# Reading a nanobody interface through its mutations

The target was a DUF6415 family natural product biosynthesis protein from Streptomyces: MARADGTNSTLPVDVTLISETVSTALESREGTPDRATCETWYRWLAGHLALLAPIAVEQAPRWRDPQRTLLVEATAASVTRALADGLPADRHAAYVYVQELARECRGLLGLVLDQPRDGQ

The starting binder was a nanobody, numbered here sequentially rather than by an antibody scheme: EVQLVESGGGLVQPGGSLTLSCAASGSISNMIVLAWYRQAPGKKRELVAGILGNVFIAYMDSVKGRFTISRDNAKNSVYLQMNSLRAEDTAVYYCAAVEIVGGRASRYWGQGTLVTVSS

This is the structural model for those sequences.
Amino acid sequence: MARADGTNSTLPVDVTLISETVSTALESREGTPDRATCETWYRWLAGHLALLAPIAVEQAPRWRDPQRTLLVEATAASVTRALADGLPADRHAAYVYVQELARECRGLLGLVLDQPRDGQ
Amino acid sequence: EVQLVESGGGLVQPGGSLTLSCAASGSISNMIVLAWYRQAPGKKRELVAGILGNVFIAYMDSVKGRFTISRDNAKNSVYLQMNSLRAEDTAVYYCAAVEIVGGRASRYWGQGTLVTVSS
């Protein structure tokens, strides 16, 4: 079934911290958090994306899979825009944006953790 | 705390070329994103080109093949080579940089340089 009991300890990412940030941002709520809270989450998610995206881009050629390369490049372009654009001023728009970033972060984490076997 | 100053804007004819420069007051070696944005009158500011780390370059579709973003870490500078210019490229162009400090993103913007493409 699965090969390992834990995370890949050779990866330069804190899987627990990243997963907790994503879970916090995506937790179901009855109201929209204030913008200062969304700003805090945005800054952490942006840091995680900035770490994960280059790793995914550098890994992609090793898979030799055009579909994976296209996905990684589309995601990297989206991350580049998101980091550069910043957080919308409107509280509701900011929260929606943070939720979208969290989903991208979760997707990128999955891509990074899915390591090609020939890399050691 | 990094300051960015654009230069190289001006008036140019359609089909012409222009090189924009962005000088940073400090090191750009560790910036995770270096980018050029533009804002035309009455429009939202939009990403023109961006460098993610040292590994990926993104362009908006309408400038692919005509514009080239580059960086010179020794000169702490970012460039935008613009070729085959069109009237719709008329805008104020802004340099932007993003660094990660303590796991958090900080964004810096320049003041902009005007590019006018007109006969």

The site was largely helical and rich in alanine. The binder's CDR2 laid Val55 against the target's Pro54, Val57 and Glu58, and Phe56 against its Glu73, Ala76 and Ala77. Framework Tyr37 hydrogen-bonded to target Ala84 and Asp85, while CDR1 and CDR3 both reached target Ala50.

Nothing was measured in a laboratory: all structures and effects on binding were a model's predictions. In each round, a script mutated the current lead, the best binder so far.

## Round 1: glutamine in place of Val33, threonine in place of Leu52

This pair was computed to be unfavorable. Val33 in CDR1 had rested on target Leu83, which Leu52 in CDR2 also grazed, and the variant could not be placed reliably. Polar groups may have suited that hydrophobic patch poorly, though neither mutation was tested alone.

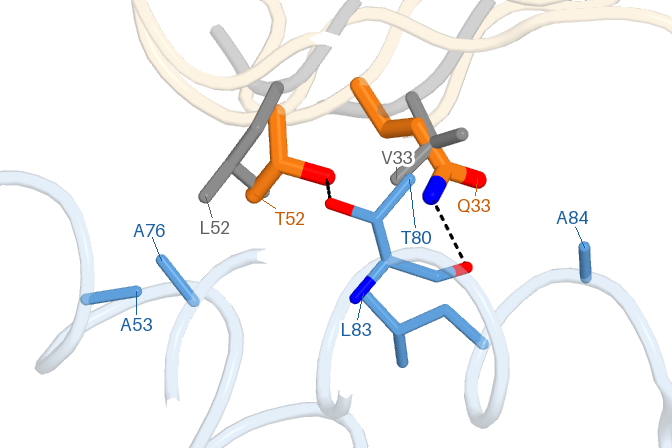
Glutamine in place of Val33 and threonine in place of Leu52, with old side chains gray, new ones orange, and target Ala53, Ala76, Thr80, Leu83 and Ala84 blue. Only one of the repeated predictions is pictured each time, with dashes for its possible hydrogen bonds; the text follows the consensus of the predictions, so the two can differ.

## Round 2: phenylalanine in place of Tyr59, tyrosine in place of Arg107

Together, these mutations were computed to be unfavorable. Tyr59 in CDR2 had made no consistent contact, whereas Arg107 in CDR3 had leaned on target Ala84. With no dependable model of the new complex, the cost could not be assigned to either.

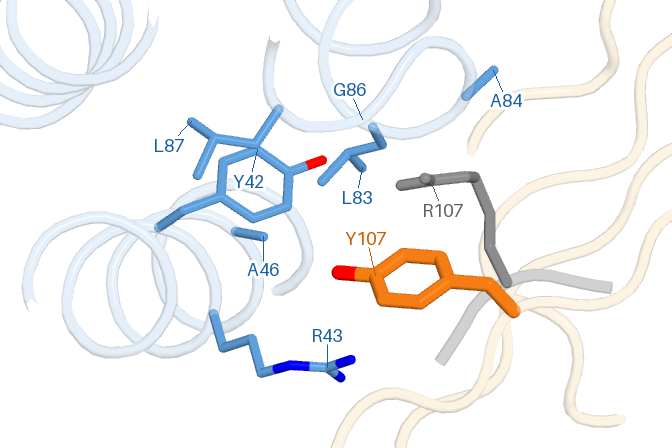
Tyrosine in place of Arg107, overlaid on the earlier pose near target Tyr42, Leu83 and Ala84.

## Round 3: methionine in place of Phe56

Methionine here was computed to be unfavorable. The CDR2 ring had covered target Glu73, Ala76 and Ala77, and without it the binder's position became uncertain. A flexible chain probably covered that shallow helical surface less well than a flat ring.

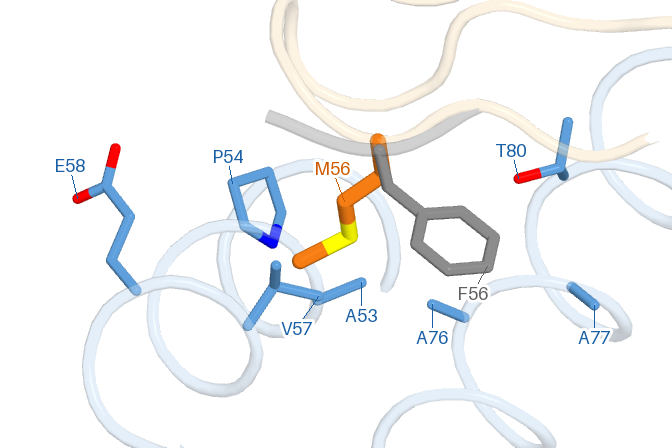
Methionine in place of Phe56, overlaid on the earlier pose near target Val57, Ala76 and Ala77.

## Round 4: glycine in place of Ala58

Removing this CDR2 methyl group was computed to be unfavorable. Ala58 had sat against target Ala77, and the glycine variant gave no convincing complex. Lost packing or a looser backbone could have been responsible.

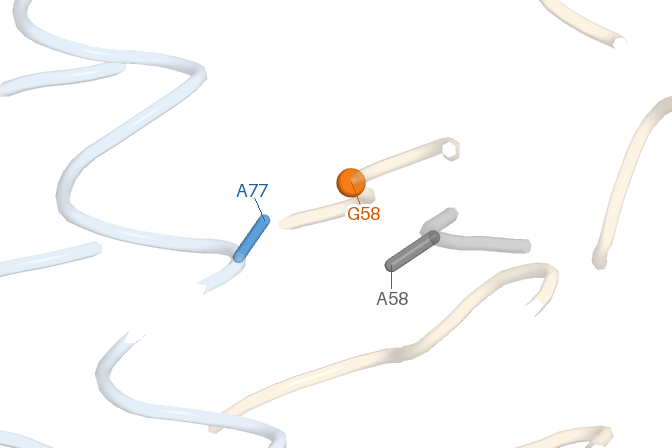
Glycine in place of Ala58, beside target Ala77.

## Round 5: leucine in place of Gly103

Leucine at this CDR3 position was computed to be favorable, and the variant became the current lead. Glycine had only skimmed target Arg43, Trp44 and Gly47. Leucine settled against that tryptophan, a hydrophobic contact that may have helped in this background.

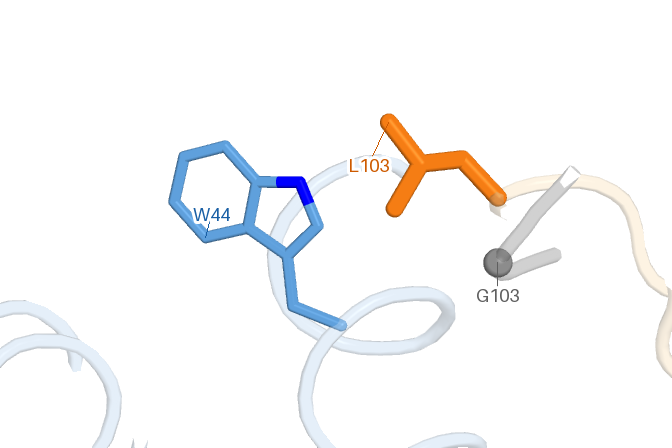
Leucine in place of Gly103 beside target Trp44, with the old binder overlaid on the new pose.

## Round 6: serine in place of Gly50, tyrosine in place of Arg107

The combination was computed to be strongly unfavorable. In the current lead, Gly50 of CDR2 lay just within reach of target Thr80, and Arg107 hydrogen-bonded to target Tyr42 and the backbone of Leu83 and Ala84. No trustworthy arrangement emerged for the variant. Tyrosine probably could not replace arginine's several hydrogen-bond donors, although serine may also have crowded the interface.

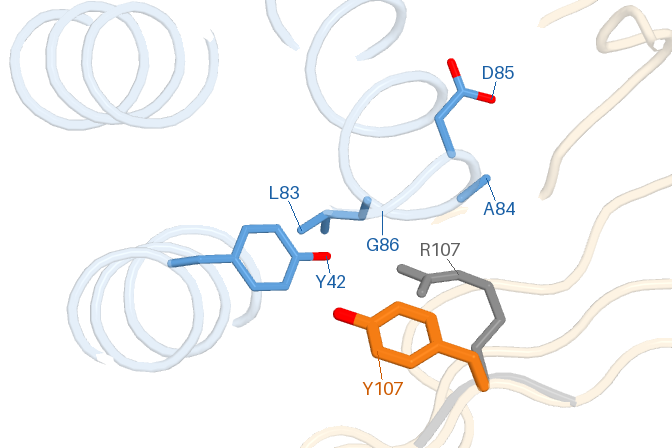
Tyrosine in place of Arg107, overlaid on the earlier pose near target Tyr42, Leu83, Ala84 and Asp85.

## Round 7: alanine in place of Ile32, glutamate in place of Ala58

Computed to be favorable as a pair, both mutations were carried forward. In CDR1, Ala32 kept little of isoleucine's contact with target Ala50. The binder's new Glu58 retained target Ala77 and reached Thr80, while its Phe56 lost contact with target Val57. Longer reach along the helix was a plausible benefit, but the two effects were not separated.

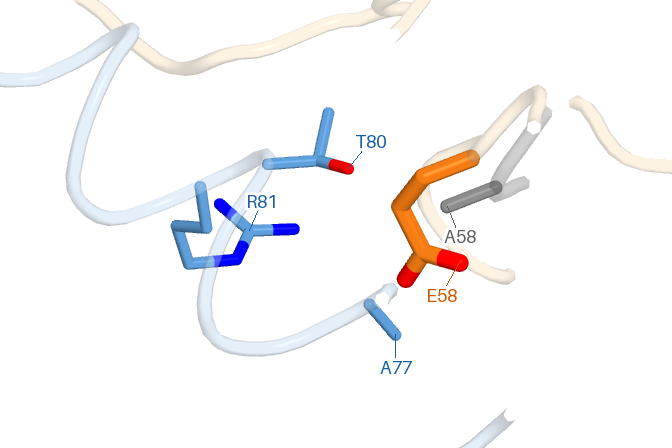
Glutamate in place of Ala58, with target Ala77, Thr80 and Arg81.

## Round 8: valine in place of Ala32, glycine in place of Leu103

These two were computed to be about neutral, so the current lead stayed. Val32 restored packing against target Ala50, while Gly103 gave up most contact with target Trp44. Binder Arg104 met the like-charged target Arg43, Leu52 left target Thr80, and Arg107 lost its hydrogen bonds to the target backbone. Gains and losses may have cancelled.

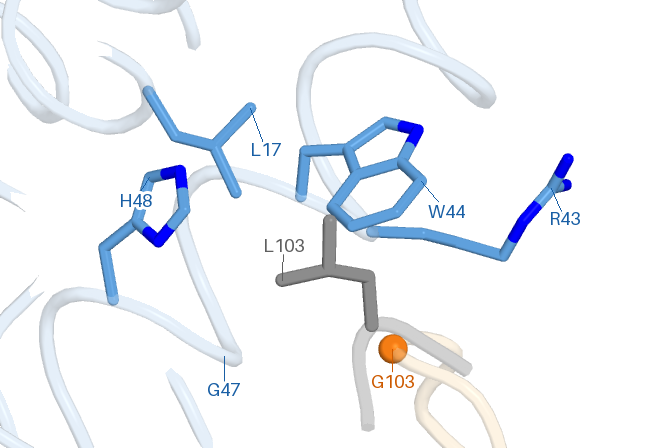
Glycine in place of Leu103, with target Arg43, Trp44 and Gly47.

## Round 9: valine in place of Leu52

Shortening this CDR2 side chain was computed to be strongly unfavorable. Leucine had pressed against target Thr80, whereas the valine variant had no reliable placement. Both residues are hydrophobic, so reach or branching probably mattered.

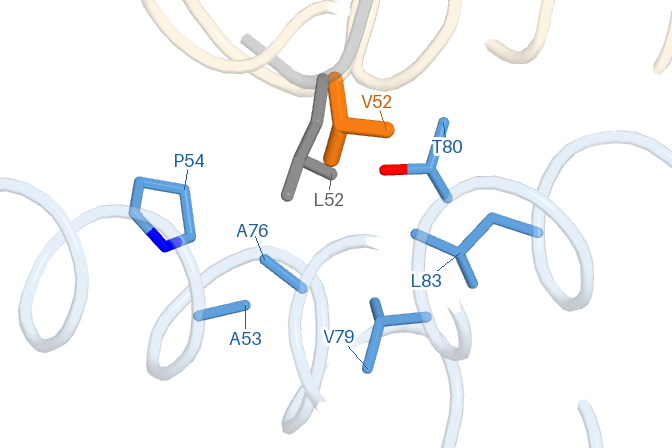
Valine in place of Leu52, overlaid on the earlier pose near target Ala53, Ala76 and Thr80.

## Round 10: asparagine in place of Gly102

Asparagine was computed to make little difference and was not kept. This CDR3 position traded a glancing contact with target Gly47 for one with Trp44, and packing elsewhere showed both gains and losses. It seemed too peripheral to matter much.

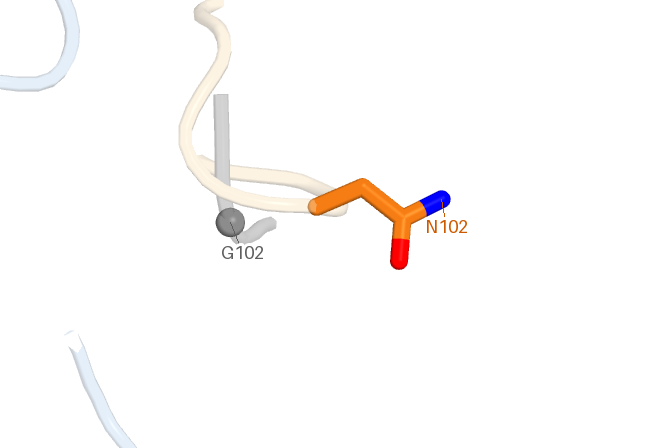
Asparagine in place of Gly102, with no target residue close enough to draw.

## Round 11: glycine in place of Leu103

On its own, the return to glycine was computed to be favorable, and it entered the current lead. Packing against target Trp44 faded, and binder Arg104 came to rest on target Arg43. Binder Leu52 lost target Thr80, and Arg107 lost its bond to the backbone of target Leu83.

These contacts did not readily explain the gain. The preference from round 5 had reversed after positions 32 and 58 changed, suggesting a dependence on background. Comparison with round 8 also suggested that Val32 had offset the benefit there.

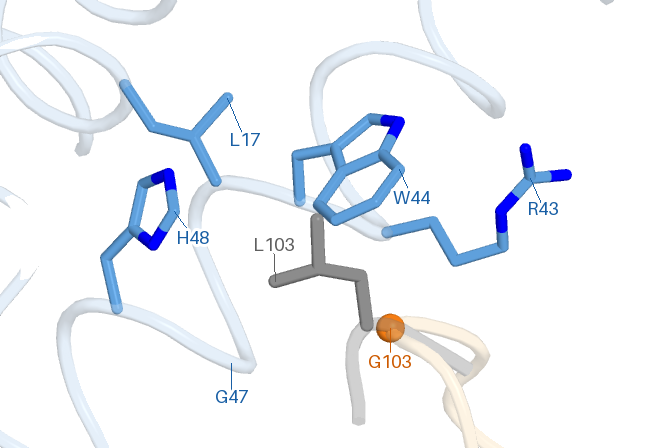
Glycine in place of Leu103, with target Arg43, Trp44, Gly47 and His48.

## Round 12: valine in place of Gly103

With valine, the effect was computed to be roughly neutral, and glycine stayed. Val103 lay against target Trp44, and binder Ile100 and Arg107 gained contacts with target Leu83, while Arg104 left target Arg43. Covering the tryptophan evidently brought no dependable advantage.

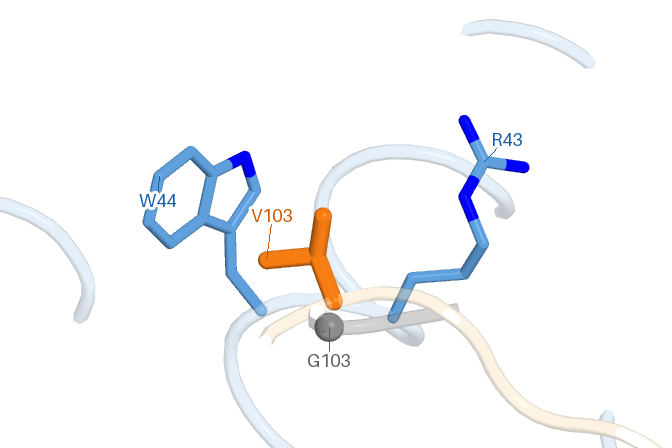
Valine in place of Gly103, with target Arg43 and Trp44.

## Round 13: glycine in place of Glu58

Stripping away this binder side chain was computed to be strongly unfavorable. In the current lead, glutamate had stretched along target Ala77, Thr80 and Arg81, forming a salt bridge with the arginine. The variant docked differently, leaving Gly58 loosely beside target Gly47, Ala50 and Leu51. As in round 4, a side chain here appeared to help hold the binder in position.

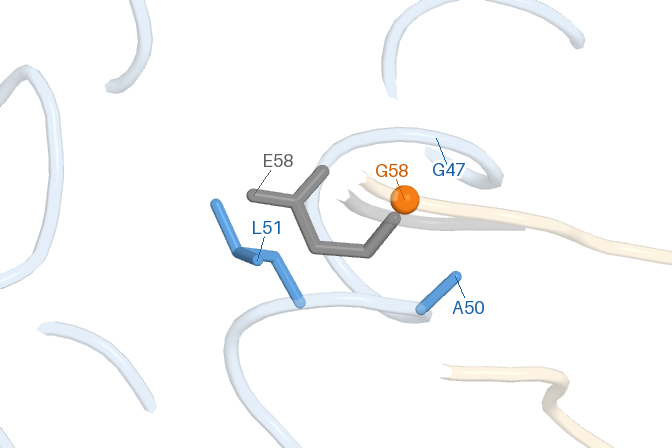
Glycine in place of binder Glu58 near target Gly47, Ala50 and Leu51, with the old binder overlaid on the new pose.

## Round 14: phenylalanine in place of Val98

A ring at this CDR3 position was computed to be strongly unfavorable. Both valine and phenylalanine rested on target Leu83, so the contacts left the drop unexplained. The larger residue may simply have been too bulky.

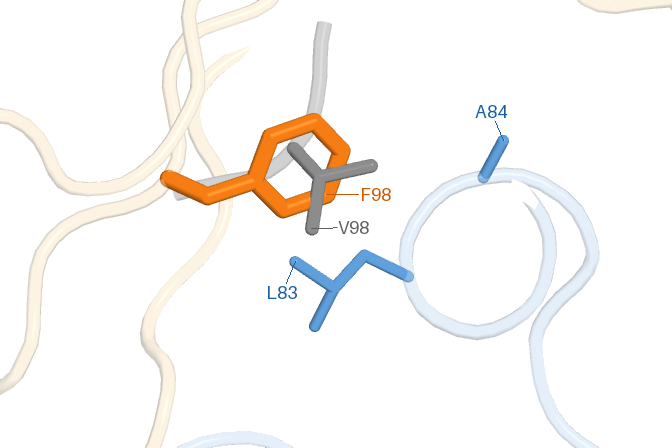
Phenylalanine in place of Val98, with target Leu83 and Ala84.

## Round 15: histidine in place of Val55, glutamate in place of Val98

Replacing both valines was computed to be unfavorable by a wide margin. Val55 had fitted against target Pro54, Val57 and Glu58, and Val98 against target Leu83. The new complex could not be modelled with confidence. Larger, polar residues probably suited these mostly nonpolar contacts poorly, though either mutation could have dominated.

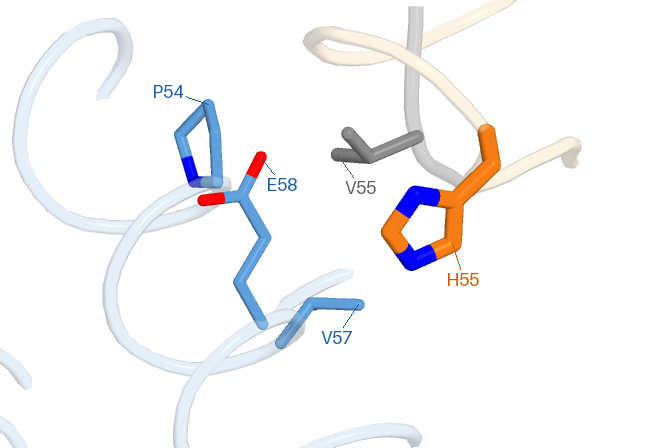
Histidine in place of Val55, with target Pro54, Val57 and Glu58.

## Round 16: isoleucine in place of Leu52

Even this exchange of isomers was computed to be unfavorable. Leucine had contacted target Ala76 in the current lead, while isoleucine met Pro54 and Thr80 instead. Binder Arg107 also switched its backbone partner from target Ala84 to Leu83. Isoleucine and valine both branch next to the backbone, a shape that seemed to fit poorly here.

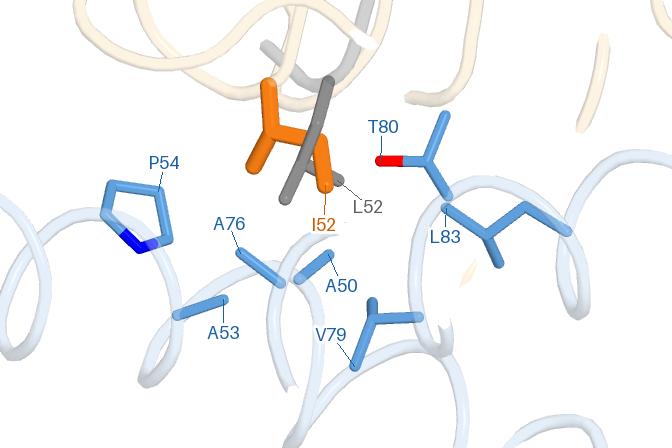
Isoleucine in place of Leu52, with target Pro54, Ala76 and Thr80.

## Round 17: isoleucine in place of both Glu58 and Ala105

The two isoleucines were computed to be favorable and were kept. Binder Ile58 preserved packing along target Ala77, Thr80 and Arg81 without the salt bridge. In CDR3, where alanine had only brushed target Arg43, Ile105 lay against both that arginine and Tyr42.

Binder Val33 also gained target Ala84, and Leu52 gained target Ala53 and Thr80, while Arg104 left target Arg43. Broader nonpolar packing plausibly explained the gain, but neither mutation could be credited alone.

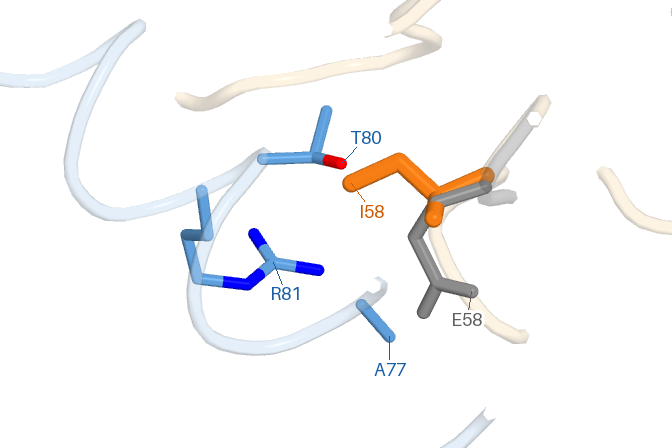
Isoleucine in place of binder Glu58, with target Ala77, Thr80 and Arg81.

## The mutations taken together

The best design came from round 17: EVQLVESGGGLVQPGGSLTLSCAASGSISNMAVLAWYRQAPGKKRELVAGILGNVFIIYMDSVKGRFTISRDNAKNSVYLQMNSLRAEDTAVYYCAAVEIVGGRISRYWGQGTLVTVSS

It carried alanine in place of Ile32 and isoleucine in place of both Ala58 and Ala105. It was computed to be far more favorable than the start, with a confidently predicted interface.

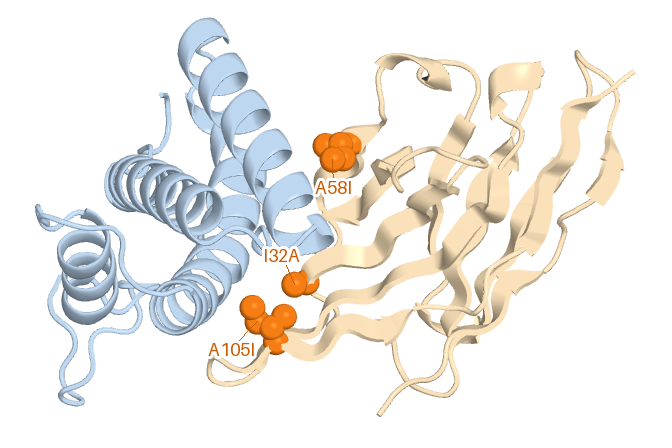
The whole final complex, with the target pale blue, the binder pale orange, and the side chains that differ from the start as orange spheres.

## What this target wanted from a binder

The predictions favored a closely fitted, hydrophobic CDR2 across the target's helices: leucine at 52, compact valine at 55 and an aromatic ring at 56. At binder position 58, the higher-ranked designs had a side chain that spanned target Ala77, Thr80 and Arg81, with no apparent need for a charge.

Around target Leu83 and Ala84, the favored binder kept small, nonpolar Val33 and Val98, with hydrogen bonds from Tyr37 and Arg107. Its Ile105 extended the interface over target Tyr42 and Arg43. The evidence for binder positions 33, 55, 105 and 107 came only from paired mutations, and its Tyr37, Leu47 and Ile100 made contacts but were never varied.

The predictions argued against glycine at binder position 58, valine or isoleucine at 52, methionine at 56 and a bulky ring at 98. Less certainly, they disfavored polar replacements for the interface valines and tyrosine at 107. They left the most freedom at 102 and 103, where an extra contact did not reliably make a better design.